Target, an HNH nuclease domain-containing protein from Nocardia (possibly just one domain of it): MSTWPKSRPRSPRRRYTGATPAVLMLVKSRAGGRCERCAAPIPTTAEVHHRIPRGMGGTRDPRVNRPSALVVLCPQCHRRIESYREKARLDGWLVRRTSNPAEVAIESRLHGRVLLADDGSVVSVGGDAA

Starting binder, a nanobody: QVQLVESGGGLVQAGDSLRLSCAASGRTSIFPLMGWFRQAPGKERERVASISSNGRYTDYADSVKGRFTISRDNAKRTLYLQMNTLKPEDTAVYYCAAPGLFDLHYWGQGTQVTVSS

Backbone model:
């Protein structure tokens, strides 16, 4: 049974440099229990990938933790993105720090070719991803 | 001001078909996950079916698999539920739903489906 979003996540953390629980829930609900790149079903504890690489120690740029900057990936797609970084950037799975993730389309088997909006919706910009 | 409005419910006999519709308004972007829920008298609301943003990936409750089909038309911002081979156990108020923002989920007001034996 796929995971449906709850109205409110559990208690917030006291100090936090990553995405809030509400944002993570929204991103996971957008993925609907599937990898956003290949659409394969994944466990409900699937990890969230940052499209803007953060490096060691992270960053305080709030753009990197908005729904447009976050995607759900299966382990195989995560490894592929890390192994083929230029292709991943061309397909929108990696976004340069100078770019707005909400303006860089992803090539998604789950959604098609879309922009990811910060309200959790998607905006189609062409045909389906291959 | 997002609104979801269900239609197409009614009274039918066992074995009949119905098609429910849910019109979404108030936004031009596509909800990435949409679904149908139902609530029978005295029971908790249960998920019936869900569908991905591009319509290619669906999931169904076991009780409706093979009988119900969820689909969507993103150009019309409309979600559908085709219900075939209806049974009295399918009697419920049917709700359209989408994930919300700011801790809210969007629900329609519901449409009644009544299946007599």

The site combines the target's N-terminal loop, a helical stretch around Leu26 and Arg30, loops carrying Arg34 and His111, and a strand running through Ser121 and Val122. At the start, the binder's CDR1 loop meets that strand, CDR2 lies by Arg34 and His111, and CDR3 touches Leu26. Numbering is sequential along each chain and follows no antibody scheme.

All structures and binding outcomes here are computed, and none has been checked by experiment. Each trial modifies the baseline, meaning the best design so far, and replacements always concern binder residues.

## Trial 1: Position 101

Problem: Leu101 in CDR3 rests against the target's Leu26. What does Leu101→Met do?

Solution: The variant ranks about level with the baseline, which stays. Methionine keeps the Leu26 contact, suggesting that either hydrophobic side chain can cover this spot.

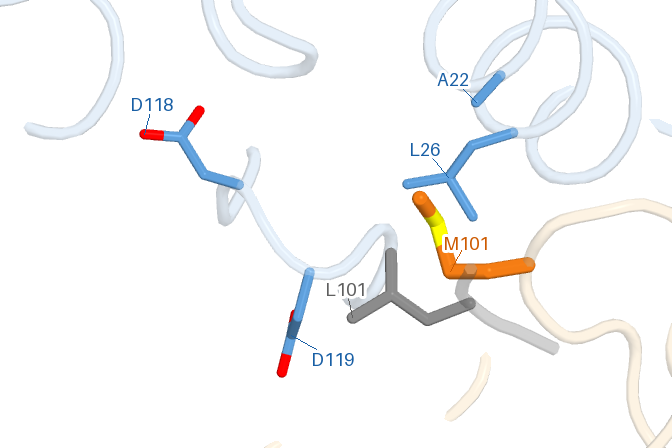
Leu101→Met near target Ala22, Leu26 and Asp119, with the old side chain gray, the new one orange and target residues blue. Dashes in these pictures mark polar contacts in a single prediction; the text goes by what most predictions agree on, which may be fewer bonds.

## Trial 2: Position 32

Problem: Pro32 in CDR1 nestles against target Arg30, Gly120 and Ser121. How does Pro32→Asn fare?

Solution: Computed binding goes down, and the variant cannot be placed reliably on the target. Proline probably supplies both a nonpolar surface and a rigid backbone that asparagine lacks.

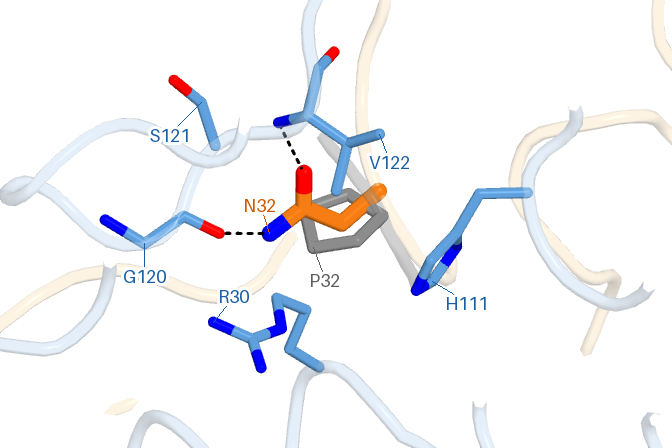
Pro32→Asn beside target Arg30, Gly120 and Ser121.

## Trial 3: Positions 34, 54 and 101

Problem: Met34 has no stable target contact. Asn54 hydrogen-bonds to the backbone of target Arg109 and Leu110 and leans on His111, while Leu101 meets Leu26. What follows from Met34→Tyr, Asn54→Gly and Leu101→Ile?

Solution: The design scores far below the baseline, and its position is uncertain. Glycine cannot make asparagine's side-chain bonds, but any of the three replacements could be responsible.

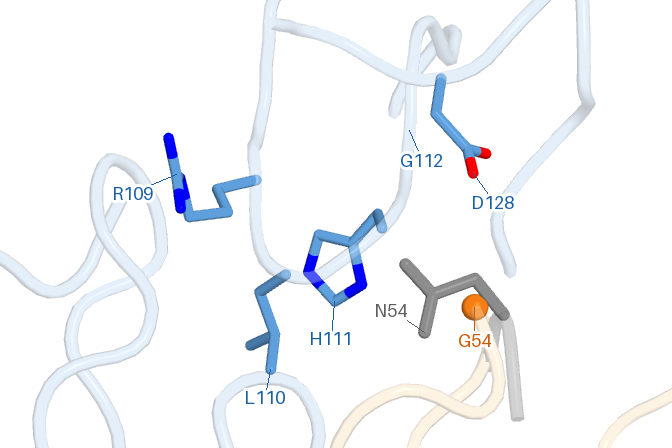
Asn54→Gly, overlaid on the earlier pose, by target Arg109, Leu110 and His111.

## Trial 4: Positions 30 and 101

Problem: Ile30 pairs its backbone with target Val122 and also lies against it. Leu101 covers target Leu26. What comes of Ile30→Val with Leu101→Ala?

Solution: The variant is predicted to bind more weakly, with no dependable binding arrangement. Both replacements trim hydrophobic surface, a plausible cost that cannot be divided between them.

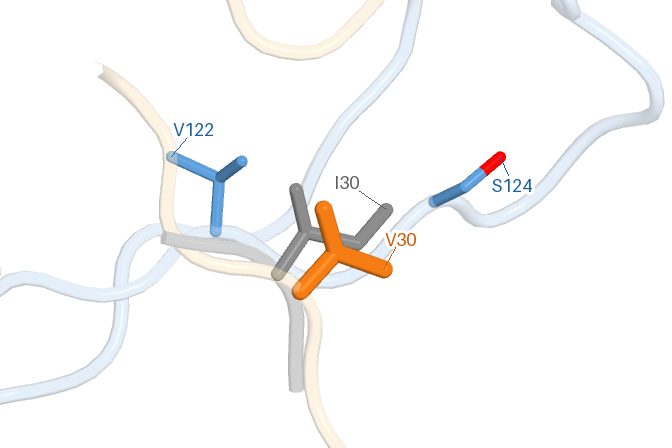
Ile30→Val next to target Val122 and Ser124.

## Trial 5: Positions 52, 103 and 105

Problem: Ser52 grazes target Leu110, Asp103 grazes target Ser7, and His105 has no lasting contact. What is the effect of Ser52→Tyr, Asp103→Glu and His105→Val?

Solution: Computed binding hardly moves, so the baseline stands. Tyr52 hydrogen-bonds to the backbone of target Ala31 and Gly32 and contacts Arg34 and Leu110. Val105 reaches target Pro5, while Glu103 finds no steady partner. Losses elsewhere, including Ser53's bond to target His111, may cancel these gains.

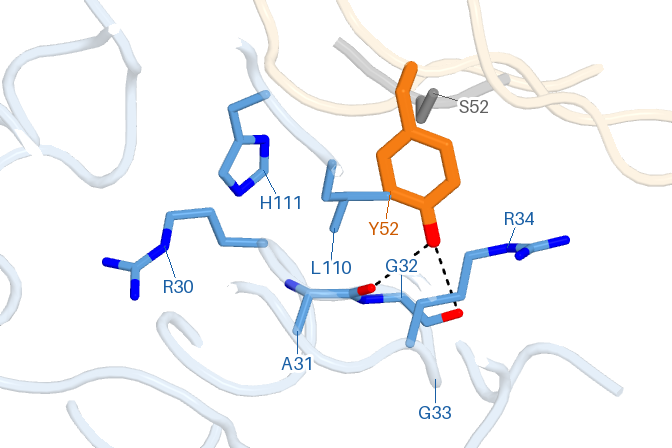
Ser52→Tyr among target Ala31, Gly32, Arg34 and Leu110.

## Trial 6: Positions 52, 53 and 59

Problem: In CDR2, Ser52 skims target Leu110, Ser53 hydrogen-bonds to target His111, and Asp59 has no regular partner. How do Ser52→Tyr, Ser53→Glu and Asp59→Arg perform together?

Solution: They underperform badly in silico, yielding no trustworthy pose. Since Tyr52 was tolerated in trial 5, suspicion falls on the new charges. Glutamate may be too long for the His111 contact, and arginine may repel target Arg34.

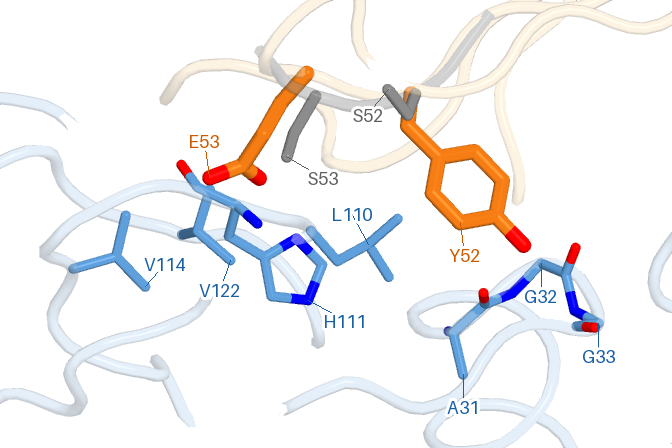
Ser52→Tyr and Ser53→Glu, superimposed on the earlier pose, near target Gly32, Leu110 and His111.

## Trial 7: Position 57

Problem: Tyr57 in CDR2 lies across target Arg34, Ala39 and Leu110. What happens with Tyr57→Glu?

Solution: The variant ranks far worse, and its placement becomes unreliable. Glutamate could in principle pair with Arg34, but this patch apparently needs a broad ring to cover its nonpolar atoms.

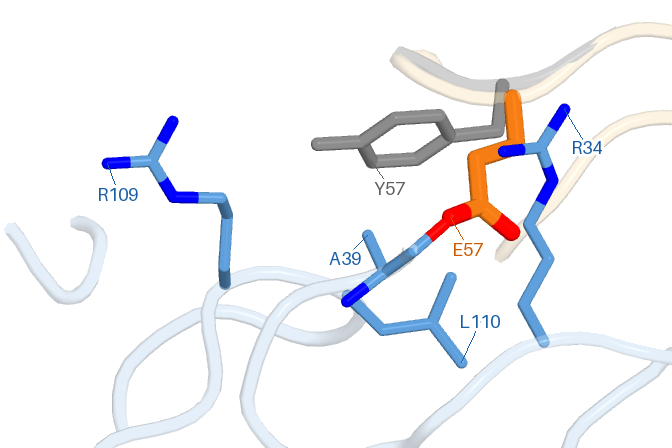
Tyr57→Glu, set onto the earlier pose, facing target Arg34, Ala39 and Leu110.

## Trial 8: Position 53

Problem: Ser53 forms a hydrogen bond with target His111. What does Ser53→Thr change?

Solution: The variant is predicted to bind more tightly and becomes the baseline. The pose shifts, and threonine keeps the bond while also pressing against His111. Its extra methyl group likely adds contact at no cost to the hydroxyl.

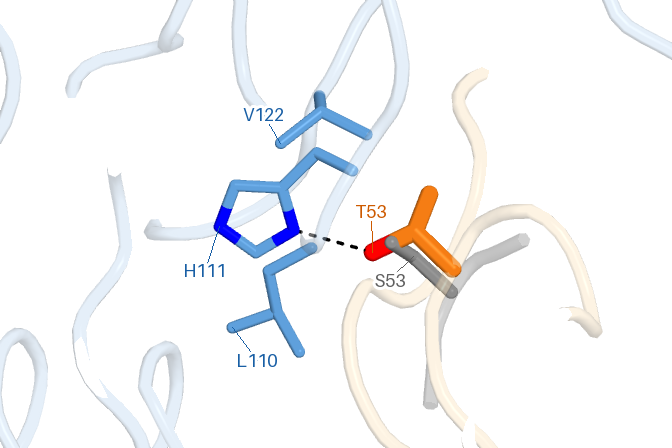
Ser53→Thr with target Leu110, His111 and Val122.

## Trial 9: Positions 29 and 105

Problem: The binder's Ser29 hydrogen-bonds to target Ser121, and His105 brushes the target's own Ser29. Where do Ser29→Gly and His105→Val lead?

Solution: Computed binding goes up sharply, and both replacements are carried forward. In a shifted pose, Gly29 bonds to Ser121 through its backbone. Thr28 gains a backbone bond to target Asp119, and Arg27 trades its salt bridge with Asp119 for a bond to that residue's backbone. Val105 has no steady contact. Glycine may let CDR1 settle against the strand, though this trial cannot separate the two replacements.

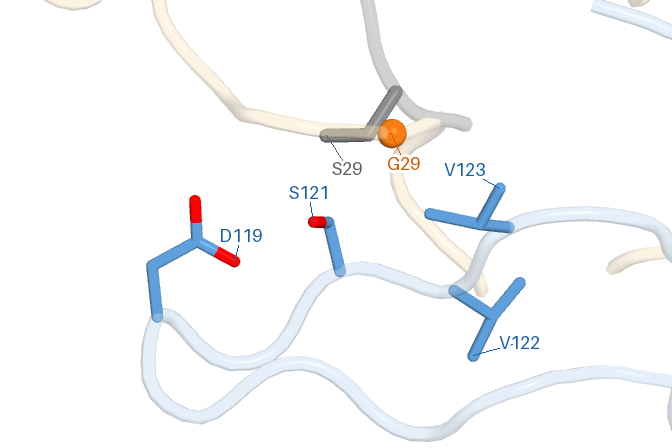
Ser29→Gly alongside target Asp119, Ser121 and Val122.

## Trial 10: Positions 27 and 33

Problem: Arg27 bonds to the backbone of target Asp119 and touches Ser121. Leu33 only skims target Ser29 and Gly32. How does Arg27→Ile with Leu33→Phe compare?

Solution: The pair scores below the baseline. Ile27 retains only the Ser121 contact, while Phe33 spreads over target Arg30, Ala31, Gly32 and Leu110. More contact need not mean a better fit, and the contacts do not reveal which replacement hurts.

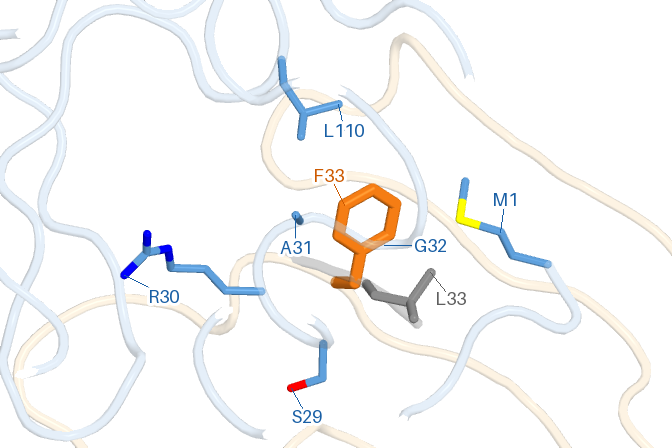
Leu33→Phe near target Arg30, Ala31, Gly32 and Leu110.

## Trial 11: Positions 30 and 56

Problem: Ile30 holds target Val122 by both backbone and side chain, while Arg56 lightly touches target Arg109. What results from Ile30→Ser and Arg56→Tyr?

Solution: Much weaker binding is predicted. Ser30 keeps the backbone bond but no longer packs against Val122, and Tyr56 finds no stable contact. The lost hydrophobic cover is a likely contributor, although it is not tested alone.

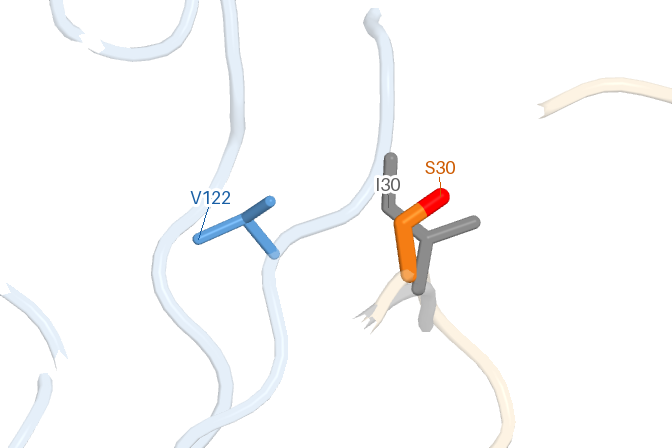
Ile30→Ser at target Val122, with the old binder overlaid on the new pose.

## Trial 12: Positions 52, 57 and 103

Problem: Ser52 grazes target Leu110, Tyr57 covers target Arg34, Ala39 and Leu110, and Asp103 has no steady partner. What about Ser52→Leu, Tyr57→Phe and Asp103→Glu?

Solution: This design outperforms the baseline in silico and replaces it. Leu52 settles against target Gly32, and Glu103 just reaches target Arg8. Phe57 keeps all of tyrosine's partners, suggesting that the hydroxyl is dispensable. Elsewhere, Ser50 gains a hydrogen bond to target Trp4, and Leu101 reaches target Val23. Better nonpolar packing may explain the gain, but the credit belongs to the set.

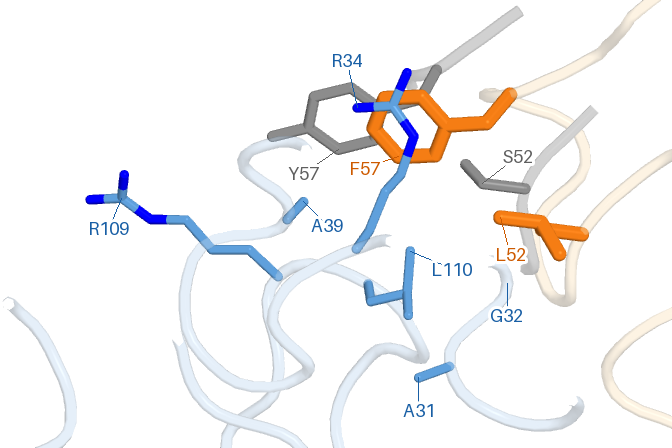
Tyr57→Phe and Ser52→Leu by target Gly32, Arg34, Ala39 and Leu110.

## Trial 13: Positions 33 and 100

Problem: Leu33 now lies against target Trp4 and Ser29, and Gly100 is at the edge of target Leu26. How do Leu33→Ile and Gly100→Tyr do?

Solution: Computed binding falls steeply. Ile33 keeps Trp4 but loses target Ser29, Tyr100 still only grazes Leu26, and Ser50's hydrogen bond to Trp4 disappears. Branching at 33 or the loss of glycine's flexibility at 100 may disturb the fit.

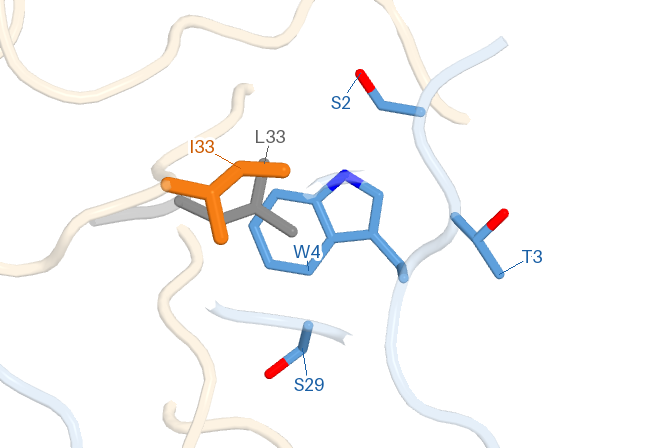
Leu33→Ile beside target Trp4 and Ser29.

## Trial 14: Positions 29 and 53

Problem: Gly29 makes a backbone bond to target Ser121, and Thr53 both bonds to and leans on target His111. What is the effect of Gly29→Ser and Thr53→Ser?

Solution: The variant ranks far worse. Both serines form hydrogen bonds, but position 53 stops packing against His111. Arg27 regains its salt bridge to target Asp119, while the backbone-mediated bonds from Arg27 and Thr28 vanish. This mirrors trials 8 and 9 and suggests that close fit matters more here than the charge pair.

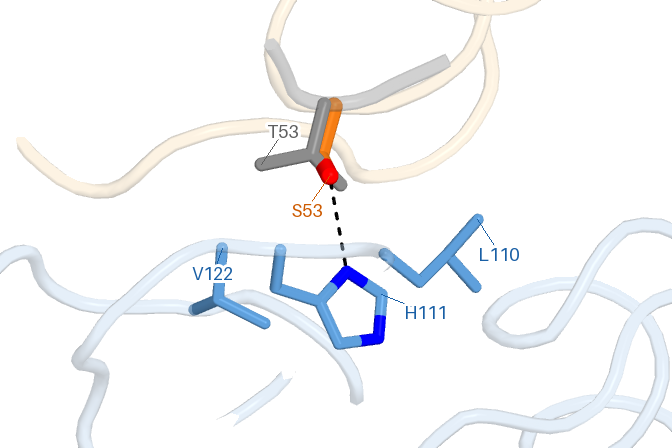
Thr53→Ser near target Leu110, His111 and Val122.

## Trial 15: Positions 30, 97 and 103

Problem: Ile30 sits on target Val122, Ala97 touches target Trp4, and Glu103 brushes target Arg8. What do Ile30→Ser, Ala97→Trp and Glu103→Asp produce?

Solution: The design scores well below the baseline and has no convincing pose. Serine again removes hydrophobic bulk at 30, and tryptophan at 97 may crowd Trp4, but the individual effects are unresolved.

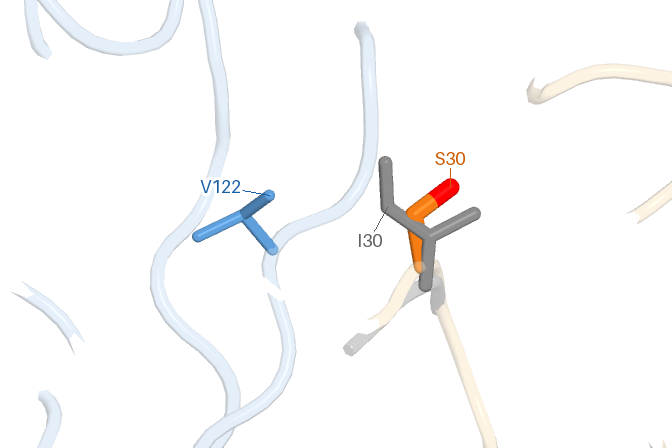
Ile30→Ser opposite target Val122.

## Trial 16: Position 52

Problem: Leu52 rests on target Gly32. How does Leu52→Val rank?

Solution: It ranks worse. Valine contacts target Leu110 in place of Gly32, even as Asn54 recovers a bond to the backbone of target Arg109. The shorter side chain probably cannot reach the backbone surface that glycine leaves exposed.

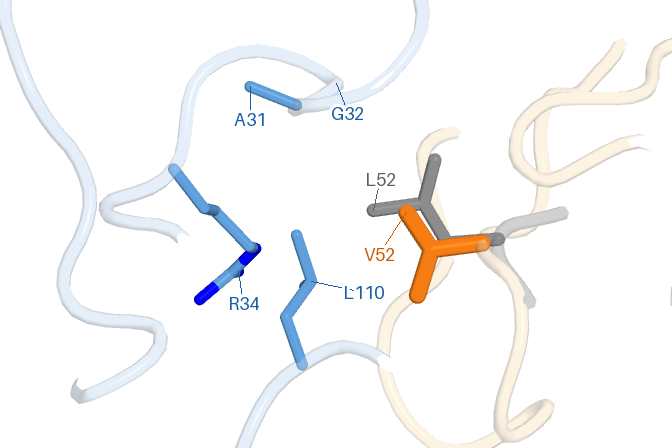
Leu52→Val with target Gly32, Arg34 and Leu110.

## Trial 17: Position 27

Problem: Arg27 lies against target Asp119 and bonds to its backbone. What follows from Arg27→Phe?

Solution: Predicted binding is about the same, and the baseline is kept. Phe27 moves onto target Ser121, and Phe31 gains contacts with target Leu26 and Arg30. Meanwhile Ile30 stops packing on Val122, and Thr53 loses its bond to His111. These changes seem to balance, so a positive charge at 27 appears optional.

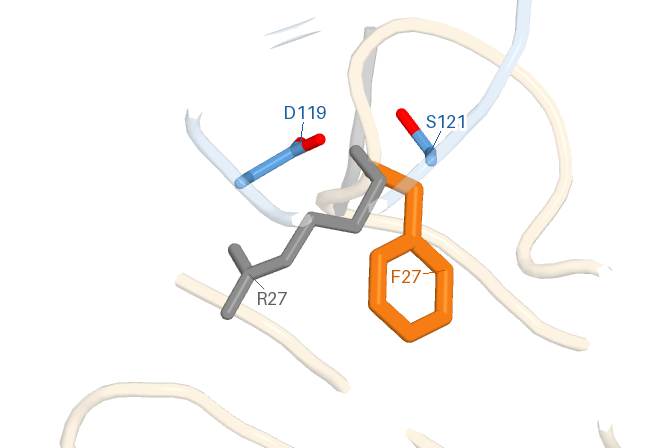
Arg27→Phe near target Asp119 and Ser121.

## Trial 18: Position 102

Problem: Phe102 in CDR3 hydrogen-bonds to target Arg8 through its backbone. What does Phe102→Ile do?

Solution: The two designs score alike, leaving the baseline in place. Isoleucine makes the same bond, which presumably depends little on the side chain.

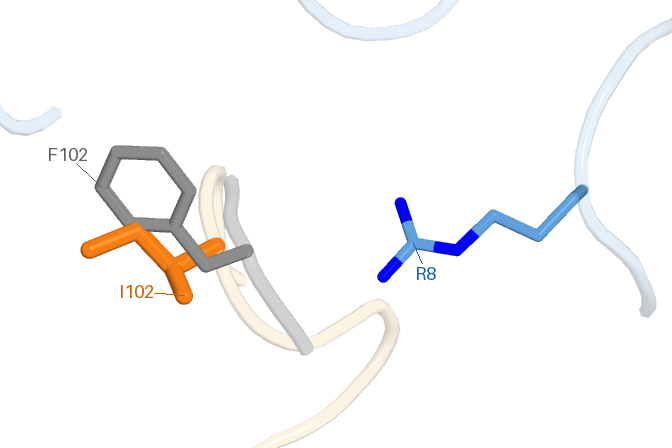
Phe102→Ile next to target Arg8.

## What this target wants

The best design is the one from trial 12, carrying Ser29→Gly, Ser52→Leu, Ser53→Thr, Tyr57→Phe, Asp103→Glu and His105→Val. It ranks far better than the start, and its interface is predicted with confidence.

Final binder: QVQLVESGGGLVQAGDSLRLSCAASGRTGIFPLMGWFRQAPGKERERVASILTNGRFTDYADSVKGRFTISRDNAKRTLYLQMNTLKPEDTAVYYCAAPGLFELVYWGQGTQVTVSS

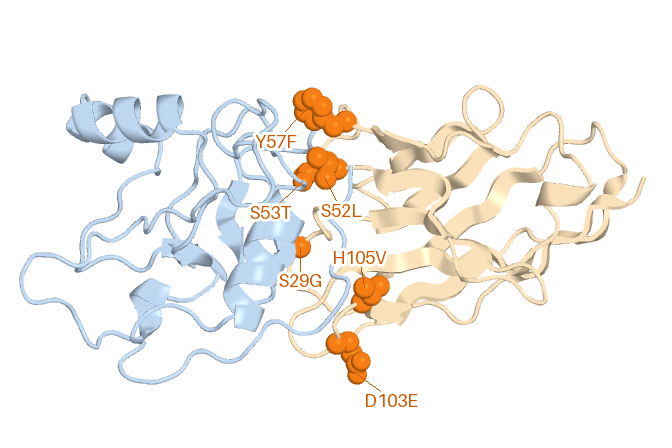
The final complex, with the target pale blue, the binder pale orange and the side chains that differ from the start as orange spheres.

In CDR1, the predictions favor close backbone bonding to target Asp119, Ser121 and Val122. The best arrangement has glycine at 29, isoleucine at 30 against Val122, and proline at 32 against target Arg30. Position 27 accepts arginine or phenylalanine.

In CDR2, they favor leucine over valine at 52 for reaching target Gly32, threonine at 53 for His111, and an aromatic ring at 57 over Arg34, Ala39 and Leu110. Asn54 contributes a bond to the target's backbone.

The remaining modelled interface is largely hydrophobic. Leu33, framework Phe37, Ala97, Pro99 and Val105 surround target Trp4, and Leu104 meets target Pro5 and Met25. Leu101 covers target Ala22, Val23 and Leu26, while the backbone at 101 and 102 bonds to Arg8.

The predictions argue against asparagine at 32 and glutamate at 57. With less certainty, because these came in combinations, they also disfavor shrinking Ile30 or Leu101, removing the side chain of Asn54, placing charge at 53, and adding bulk at 33, 97 or 100.